# Tuning a helical minibinder against a DUF721 protein

The target was a DUF721 domain-containing protein from Gammaproteobacteria. Its binding site centred on a helical surface with exposed hydrophobic side chains and an adjoining loop.

Target sequence: MQDKTTTNLTNFKPAGGLGSLFEKAKMHNHLNSLFQKALPSKLNGLTLCLVEEQKVTLLATNASVAFRAEKQRKTLLSIVQQVDGLSHTTSVLIKIEKIK

Starting minibinder, 87 residues: SQGEISIIRIVLNTLFHRKKKAQGNKSRESVEELLKLADELVGFIERQLKKASEEEKPYYERLLEEAKELRKKLRKLLKKVEEEESQ

In silico complex, binder last:
Amino acid sequence: MQDKTTTNLTNFKPAGGLGSLFEKAKMHNHLNSLFQKALPSKLNGLTLCLVEEQKVTLLATNASVAFRAEKQRKTLLSIVQQVDGLSHTTSVLIKIEKIK
Amino acid sequence: SQGEISIIRIVLNTLFHRKKKAQGNKSRESVEELLKLADELVGFIERQLKKASEEEKPYYERLLEEAKELRKKLRKLLKKVEEEESQ
């Protein structure tokens, strides 16, 4: 059974600490989606890892991606600043994804 | 829905990242909190799996498997932290 009242996302999220994590994940997913749309294909392989008040950390899938991204820090800062909700960003940090 | 699957994946990734930090800090309280969250997430995914369409089921099953693995790793980490506190 599906109706408009049962699709209210307020009832979807779990209570407590998970609820907060779900809300942060929704915002993060939205911001990363906007970032991906603004990111040129030559800089593929970067995702939003951490968003702070004035700093954004980008995660590079490997060292090659990170190397290209480091050369383009000013461009990346501009791209991040174009994302709605991130316009106040003053710095970008690039980290390499590690899988353990 | 695919949106819900994506949200759960981000939460899982966040919890794995926090586990790595908690392992470095050796904070019993942080590990206990993460274990509680992981257990709640397993239950949440199980409930979503019951509602999932046939097309969505494989994605929820993978998420459930990963959440259970996180819970297992946190149980092991908690034992290690408790042993170090006993010395």
């Amino acid at each position: 059974m599906q109706d408009k009242t049962t699709t209210n996302l307020t009832n979807f999220k779990p209570a407590g600490g998970l609820g907060s994590l779900f809300e942060k994940a929704k915002m993060h997913n939205h911001l990363n989606s906007l970032f991906q749309k603004a990111l040129p294909s030559k800089l593929n392989g970067l995702t939003l890892c951490l968003v702070e008040e004035q700093k954004v950390t980008l995660l590079a899938t490997n060292a090659s991606v990170a190397f290209r991204a480091e050369k383009q820090r000013k461009t990346l800062l501009s791209i991040v600043q174009q994302v709605d909700g991130l316009s106040h960003t003053t710095s970008v940090l690039i980290k390499i994804e590690k899988i353990k | 829905s695919q949106g819900e699957i994506s949200i759960i994946r981000i939460v899982l990734n966040t919890l794995f990242h926090r586990k790595k930090k908690a392992q470095g800090n050796k904070s019993r309280e942080s590990v206990e909190e993460l274990l509680k969250l992981a257990d709640e997430l397993v239950g949440f995914i199980e409930r979503q799996l019951k509602k999932a369409s046939e097309e969505e089921k494989p994605y929820y099953e993978r998420l459930l498997e990963e959440a259970k693995e996180l819970r297992k790793k946190l149980r092991k980490l908690l034992k290690k932290v408790e042993e170090e506190e006993s010395q």

All structures and changes in binding described here were predicted by computation, and none was measured.

In the starting model, binder helix 1 laid I7, I8, I10, V11 and L15 across target L21, F22, A25, K26 and N29. From binder helix 2, L37, E40 and L41 covered target L18, while F44 met target F12, P14 and F22. Each mutant was made from the best design so far, called the baseline, and compared with it. Residues belong to the binder unless identified as the target's.

## Charged residues around the interface

When R18N was applied to the binder, predicted binding stayed flat. R18 had placed its positive charge near target K24, whereas asparagine made no lasting contact. Relieving that repulsion apparently counted for little, and the starting design remained the baseline.

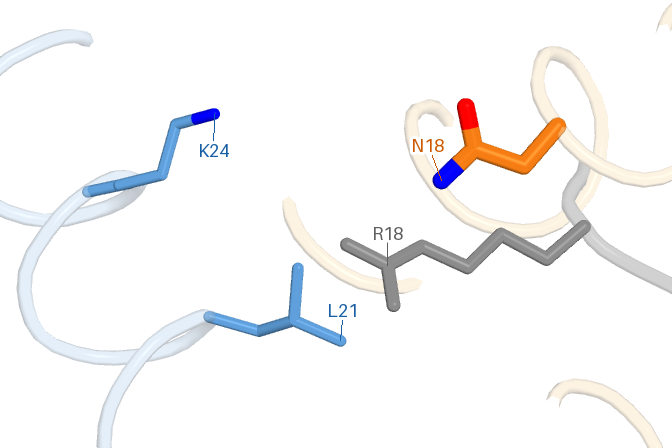
R18N beside target L21 and K24, with the old side chain gray, the new one orange and target residues blue. Dashes in these pictures mark polar contacts in a single prediction; the text counts only contacts that most of the models share.

With E40D, computed binding came out about equal to the baseline. Glutamate had rested against target L18, which aspartate, one methylene shorter, only grazed. The contact seemed dispensable, and the substitution was not kept.

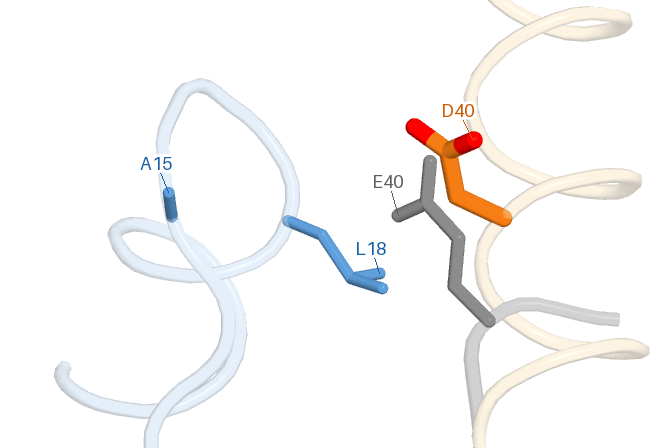
E40D with target A15 and L18.

Once modified by E66A, the binder was predicted to bind far more strongly. E66, on helix 3, had made no stable contact, but alanine packed against target I99. Helix 1 also engaged this region: R9 formed a salt bridge with target E97, L12 met target I99, and N13 met target C49, although S6 lost its hydrogen bond to target N29. Replacing a charged side chain with a methyl group probably let the binder settle against a hydrophobic patch, so that the benefit spread beyond one residue. This mutant became the baseline.

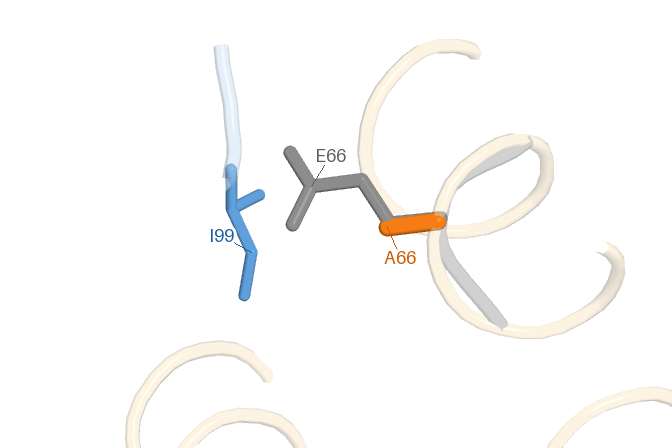
E66A near target I99, with the old binder laid onto the new pose.

## The central face of helix 1 and its neighbours

The predicted outcome of I7L/L37I was a large loss of binding. Leucine at position 7 kept target F22, A25 and K26 but exchanged target F12 for N29, and I37 added target L21. Farther along helix 1, N13 left target C49 and H17 lost a hydrogen bond to target E52. Both substitutions merely moved a branch in the side chain, which suggested that shape mattered even at constant size. The pair was discarded.

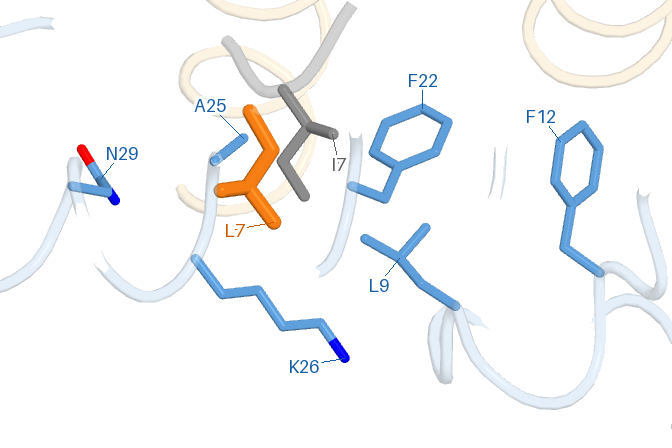
I7L among target F12, F22, A25, K26 and N29.

V11S/L12Q was a probable impairment, according to the prediction. S11 still touched target L21 and F22, and Q12 still touched target I99, but polar groups now faced hydrophobic partners. R9 gained a hydrogen bond to target T47, while I8 lost target F22 and N13 lost target C49 and E97. The cost of burying polar groups could explain the decline, though neither substitution could be singled out. Neither was retained.

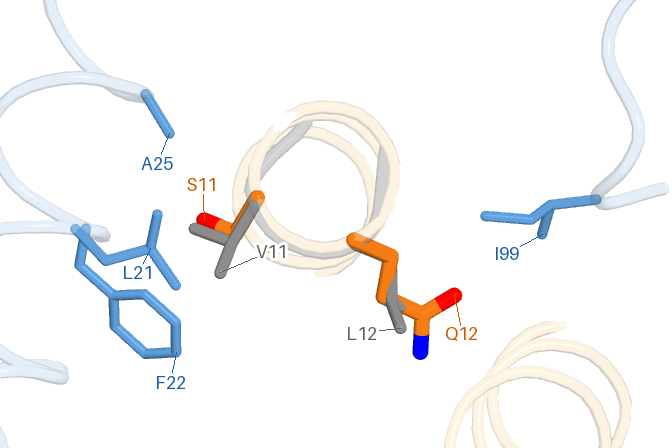
V11S/L12Q with target L21, F22, A25 and I99.

In models of the complex, the R9W/I10L mutant bound far less favorably than the baseline. Tryptophan gave up the salt bridge to target E97 and found no steady partner. I10 had spanned target A25, H28 and N29, of which leucine kept only the first. Packing from L12 and N13 onto target I99, C49 and L59 also disappeared. Either substitution might have unseated the helix, and both were dropped.

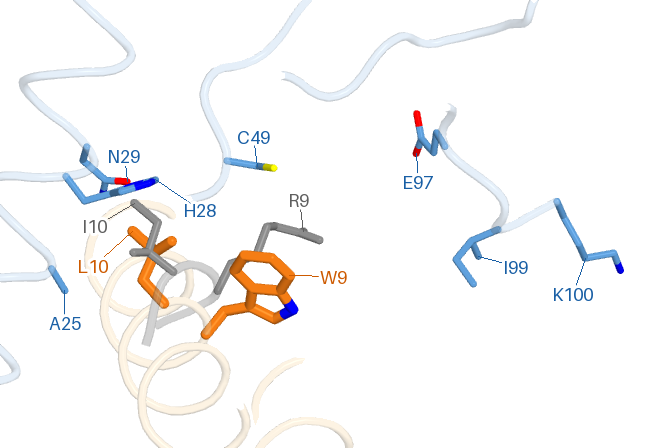
R9W/I10L with target A25, H28, N29, C49, E97 and I99.

When T14Y was introduced, predicted binding fell sharply. Threonine had only brushed target L21 and L50, and tyrosine packed against both. However, N13 lost target C49, L15 lost target L21, and H17 lost its hydrogen bond to target E52. The ring probably acted as a wedge, making its own contacts at its neighbours' expense. T14 stayed.

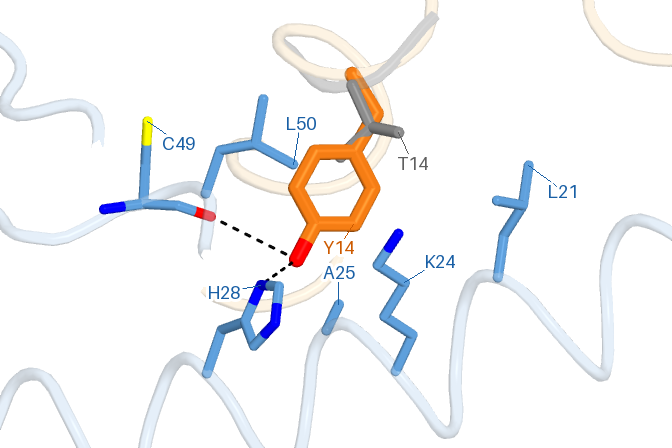
T14Y among target L21, K24, A25, H28, C49 and L50.

With V11P, modelled binding came out much weaker than for the baseline. Valine had sat against target L21 and F22, but the proline mutant could not be placed reliably, so its contacts were unknown. Proline lacks the backbone amide hydrogen needed within a helix and plausibly distorted helix 1. The mutant was rejected.

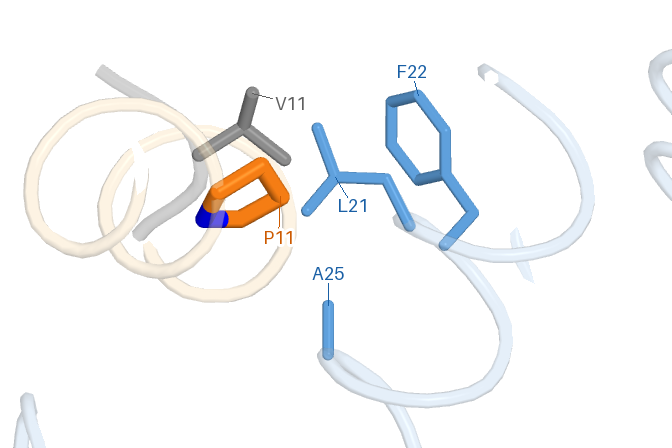
V11P with target L21, F22 and A25.

Carrying N13H/E40D, the binder was expected to bind more strongly. Histidine preserved asparagine's packing against target C49 and L59 and its hydrogen bond to target E97, and it also reached target I99. D40 drew back from target L18, and L37 gained target L21. The gain came despite the loss of the R9 salt bridge and of a hydrogen bond from H17 to target K95.

Because E40D alone had been neutral on the starting design, histidine was the likelier contributor, its ring offering both a packing surface and polar atoms. It was not tested alone, however. Both substitutions joined E66A in the baseline.

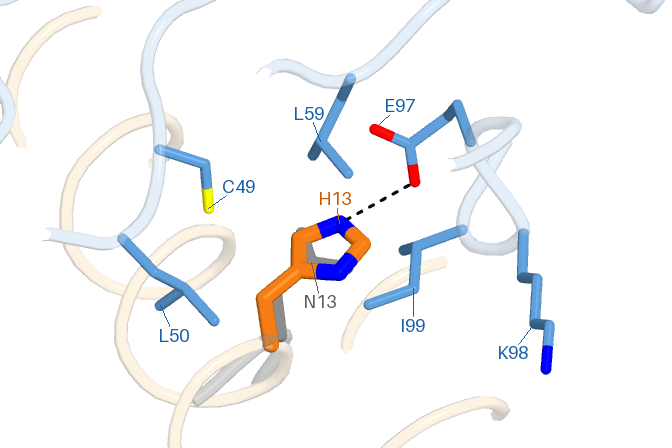
N13H with target C49, L59, E97 and I99.

The computed outcome of E4L/H13N was a loss of binding. E4 had scarcely reached target L9, whereas leucine packed against target F12. Asparagine at position 13 surrendered target I99, while the R9 salt bridge and the H17 hydrogen bond to target K95 returned. The result again pointed to the value of histidine, although a cost from E4L could not be excluded. The baseline stood.

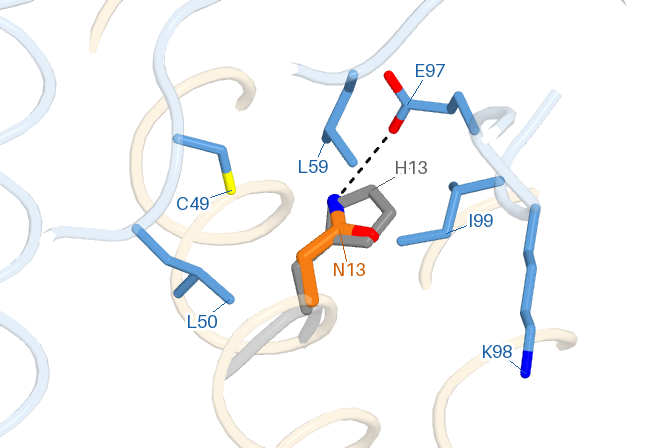
H13N with target C49, L59, E97 and I99.

## The surface around target L21 and F22

I7L alone was modelled as a probable impairment. Both isomers contacted target F22, A25 and K26, but on this baseline leucine traded target N29 for F12. Elsewhere, I10 lost target H28, L37 lost target L18, and R62 lost its packing against target K100. Isoleucine branches at the β-carbon, next to the backbone, and moving that branch outward may have shifted the binder's seating. I7 was retained.

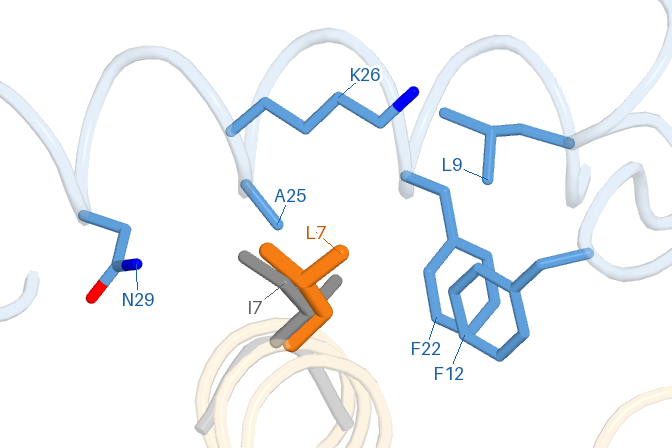
I7L beside target F12, F22, A25, K26 and N29.

In the modelled complex, the I8T mutant bound about as favorably as the baseline. Threonine maintained isoleucine's contact with target F22, perhaps because it too is β-branched and carries a methyl group. It offered no advantage and was not adopted.

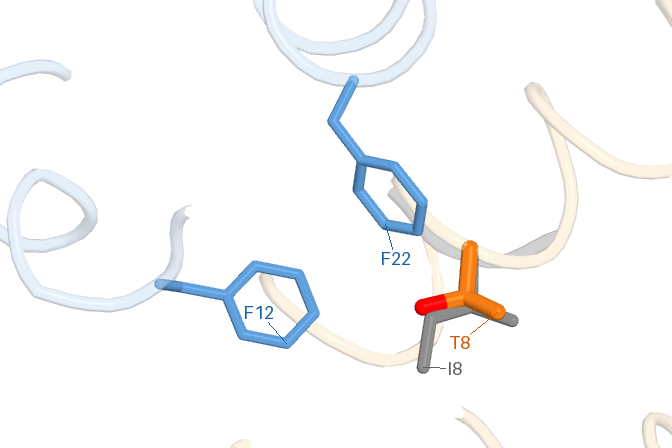
I8T with target F12 and F22.

When I7A/L41A was applied, predicted binding dropped steeply. A7 kept target F22 but no longer reached target A25, K26 or N29. L41 had covered target L18 and F22, whereas alanine only skimmed the former. L37 also lost target L21, and a restored hydrogen bond from S6 to target N29 did not compensate. Together, the truncations probably hollowed out the hydrophobic centre of the interface, and they were discarded.

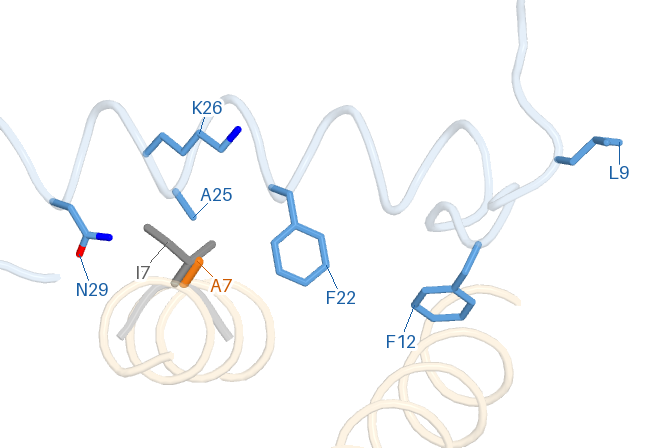
I7A with target F22, A25, K26 and N29.

With E4F/L15F, computed binding came out weaker than for the baseline. F4 packed against target L9 and F12, where glutamate had made little contact, and F15 kept leucine's partner, target L21. The R9 salt bridge returned and F16 met target K98, but H13 lost target C49 and L37 lost target L21. The extra aromatic bulk may have disturbed packing that was worth more than the new contacts. The pair was not kept.

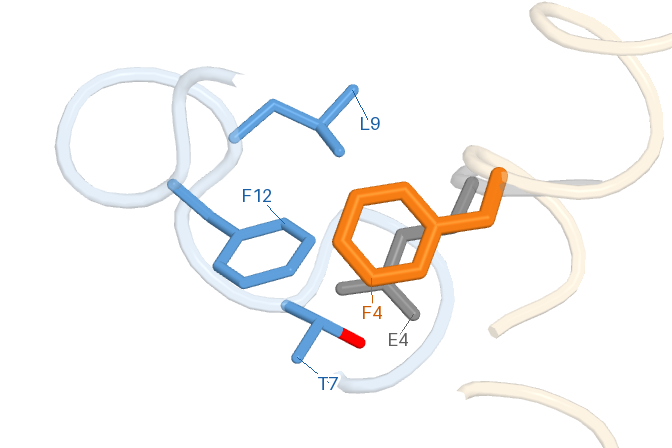
E4F near target T7, L9 and F12.

Modified by I7V, the binder was predicted to bind about as strongly as before. Valine held target F22 and K26 while releasing target A25 and N29. Set beside the leucine result, this suggested that β-branching mattered more here than reach. The baseline kept isoleucine.

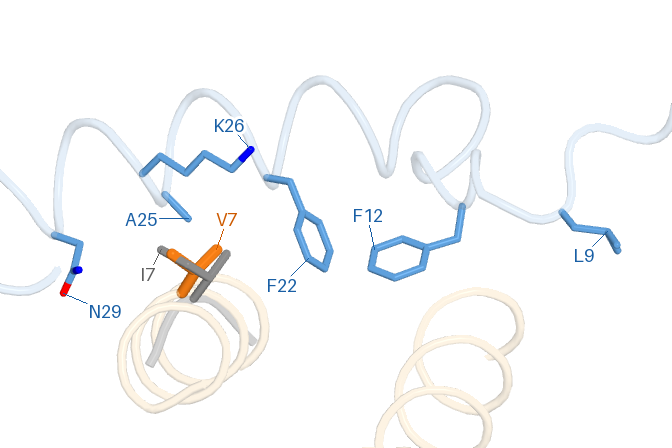
I7V with target F22, A25, K26 and N29.

The predicted outcome of V11L was a loss of binding. Leucine touched target L21 and F22 as valine had, yet H13 lost target C49 and L15 lost target L21. The longer side chain probably held the helix away from the target. Taken with the serine and proline mutants, this implied a preference for a compact, nonpolar residue that left the helix intact. V11 remained.

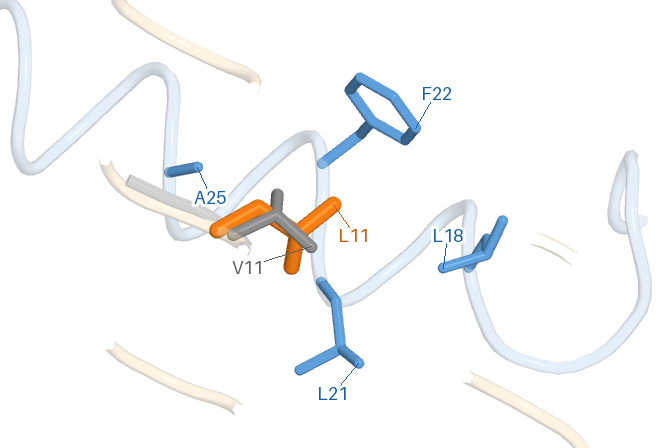
V11L among target L18, L21, F22 and A25.

## The rim and the flanking helices

K20E was predicted to make little difference. Lysine had lain near the like charge of target K95, but glutamate made only glancing contact with that residue and formed no salt bridge. As at position 18, water may have screened the original repulsion. The substitution was not carried forward.

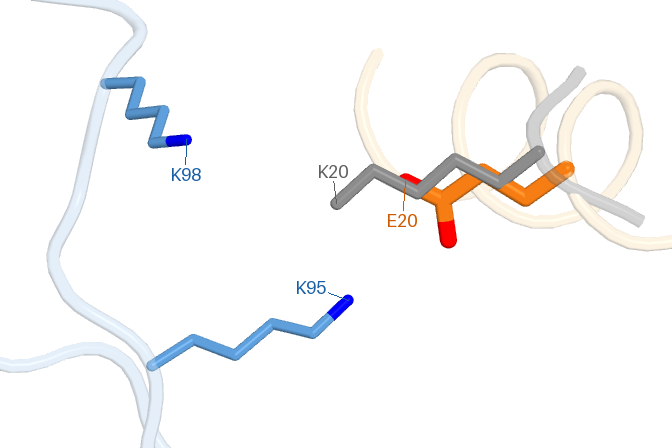
K20E near target K95 and K98.

In models of the complex, the I7Q/L63F mutant bound less favorably than the baseline. Glutamine retained target F22, A25 and K26 but lost target N29. On helix 3, phenylalanine packed against target I99, which L63 had hardly reached. A polar residue without a β-branch at position 7 was a plausible cause, although L63F might also have contributed. Both were dropped.

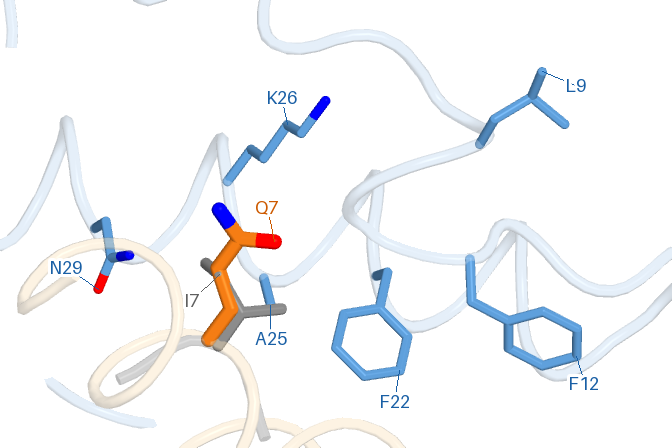
I7Q with target F22, A25, K26 and N29.

When F44G was applied, predicted binding stayed roughly level. Packing against target F12, P14 and F22 dwindled to a faint touch on the first. L41 gained target F12, while L37 lost target L21. The contacts did not readily explain why removing a whole ring cost so little. F44 was kept.

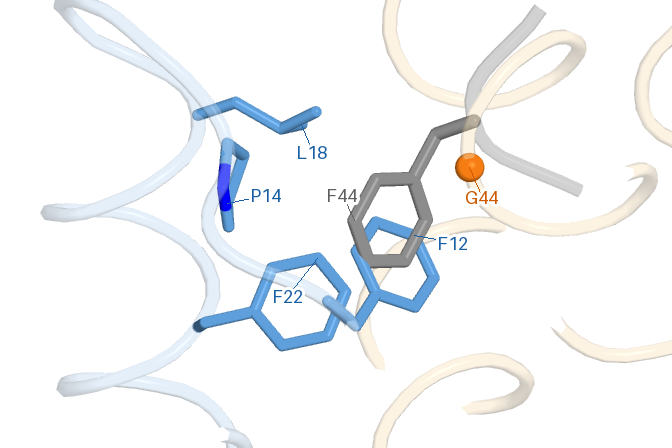
F44G with target F12, P14, L18 and F22.

## The whole interface

The best design was N13H/E40D/E66A, which was predicted to bind far more strongly than the starting minibinder.

Final sequence: SQGEISIIRIVLHTLFHRKKKAQGNKSRESVEELLKLADDLVGFIERQLKKASEEEKPYYERLLEAAKELRKKLRKLLKKVEEEESQ

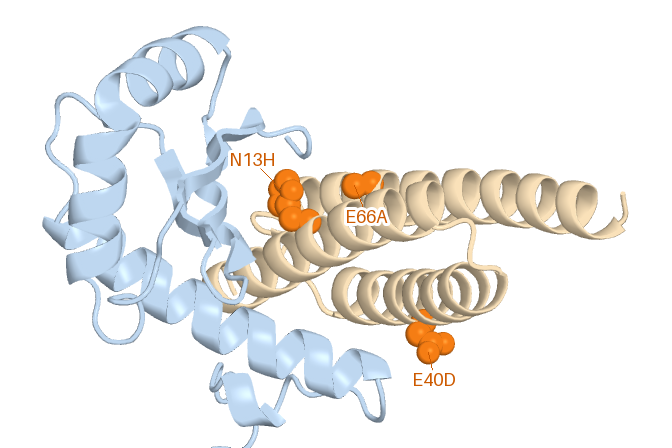
The final complex, with the target pale blue, the binder pale orange and the side chains of N13H/E40D/E66A as orange spheres.

The predictions favored a binder that covered two patches of this target. On the helical patch around target L18, L21, F22 and A25, they favored closely fitted hydrophobic side chains: isoleucine or valine at binder position 7 and valine at 11. I10 and L41 also packed there, though their importance was suggested only by double mutants.

On the second patch, around target C49, L59, E97 and I99, the predictions strongly favored a small, uncharged alanine over glutamate at binder position 66. They also appeared to favor histidine at 13, where one side chain could both pack and hydrogen-bond, with hydrophobic L12 and F16 lying against target I99. Binder positions 8, 18, 20, 40 and 44 tolerated the substitutions tried, and removing like-charge pairs at the rim brought no predicted gain.

The changes to avoid, on these predictions, were proline or leucine at position 11, leucine at 7 and a bulky ring at 14, along with paired substitutions that made the hydrophobic face more polar or cut it back to alanine. A new contact generally did not pay when it cost the packing of neighbouring residues.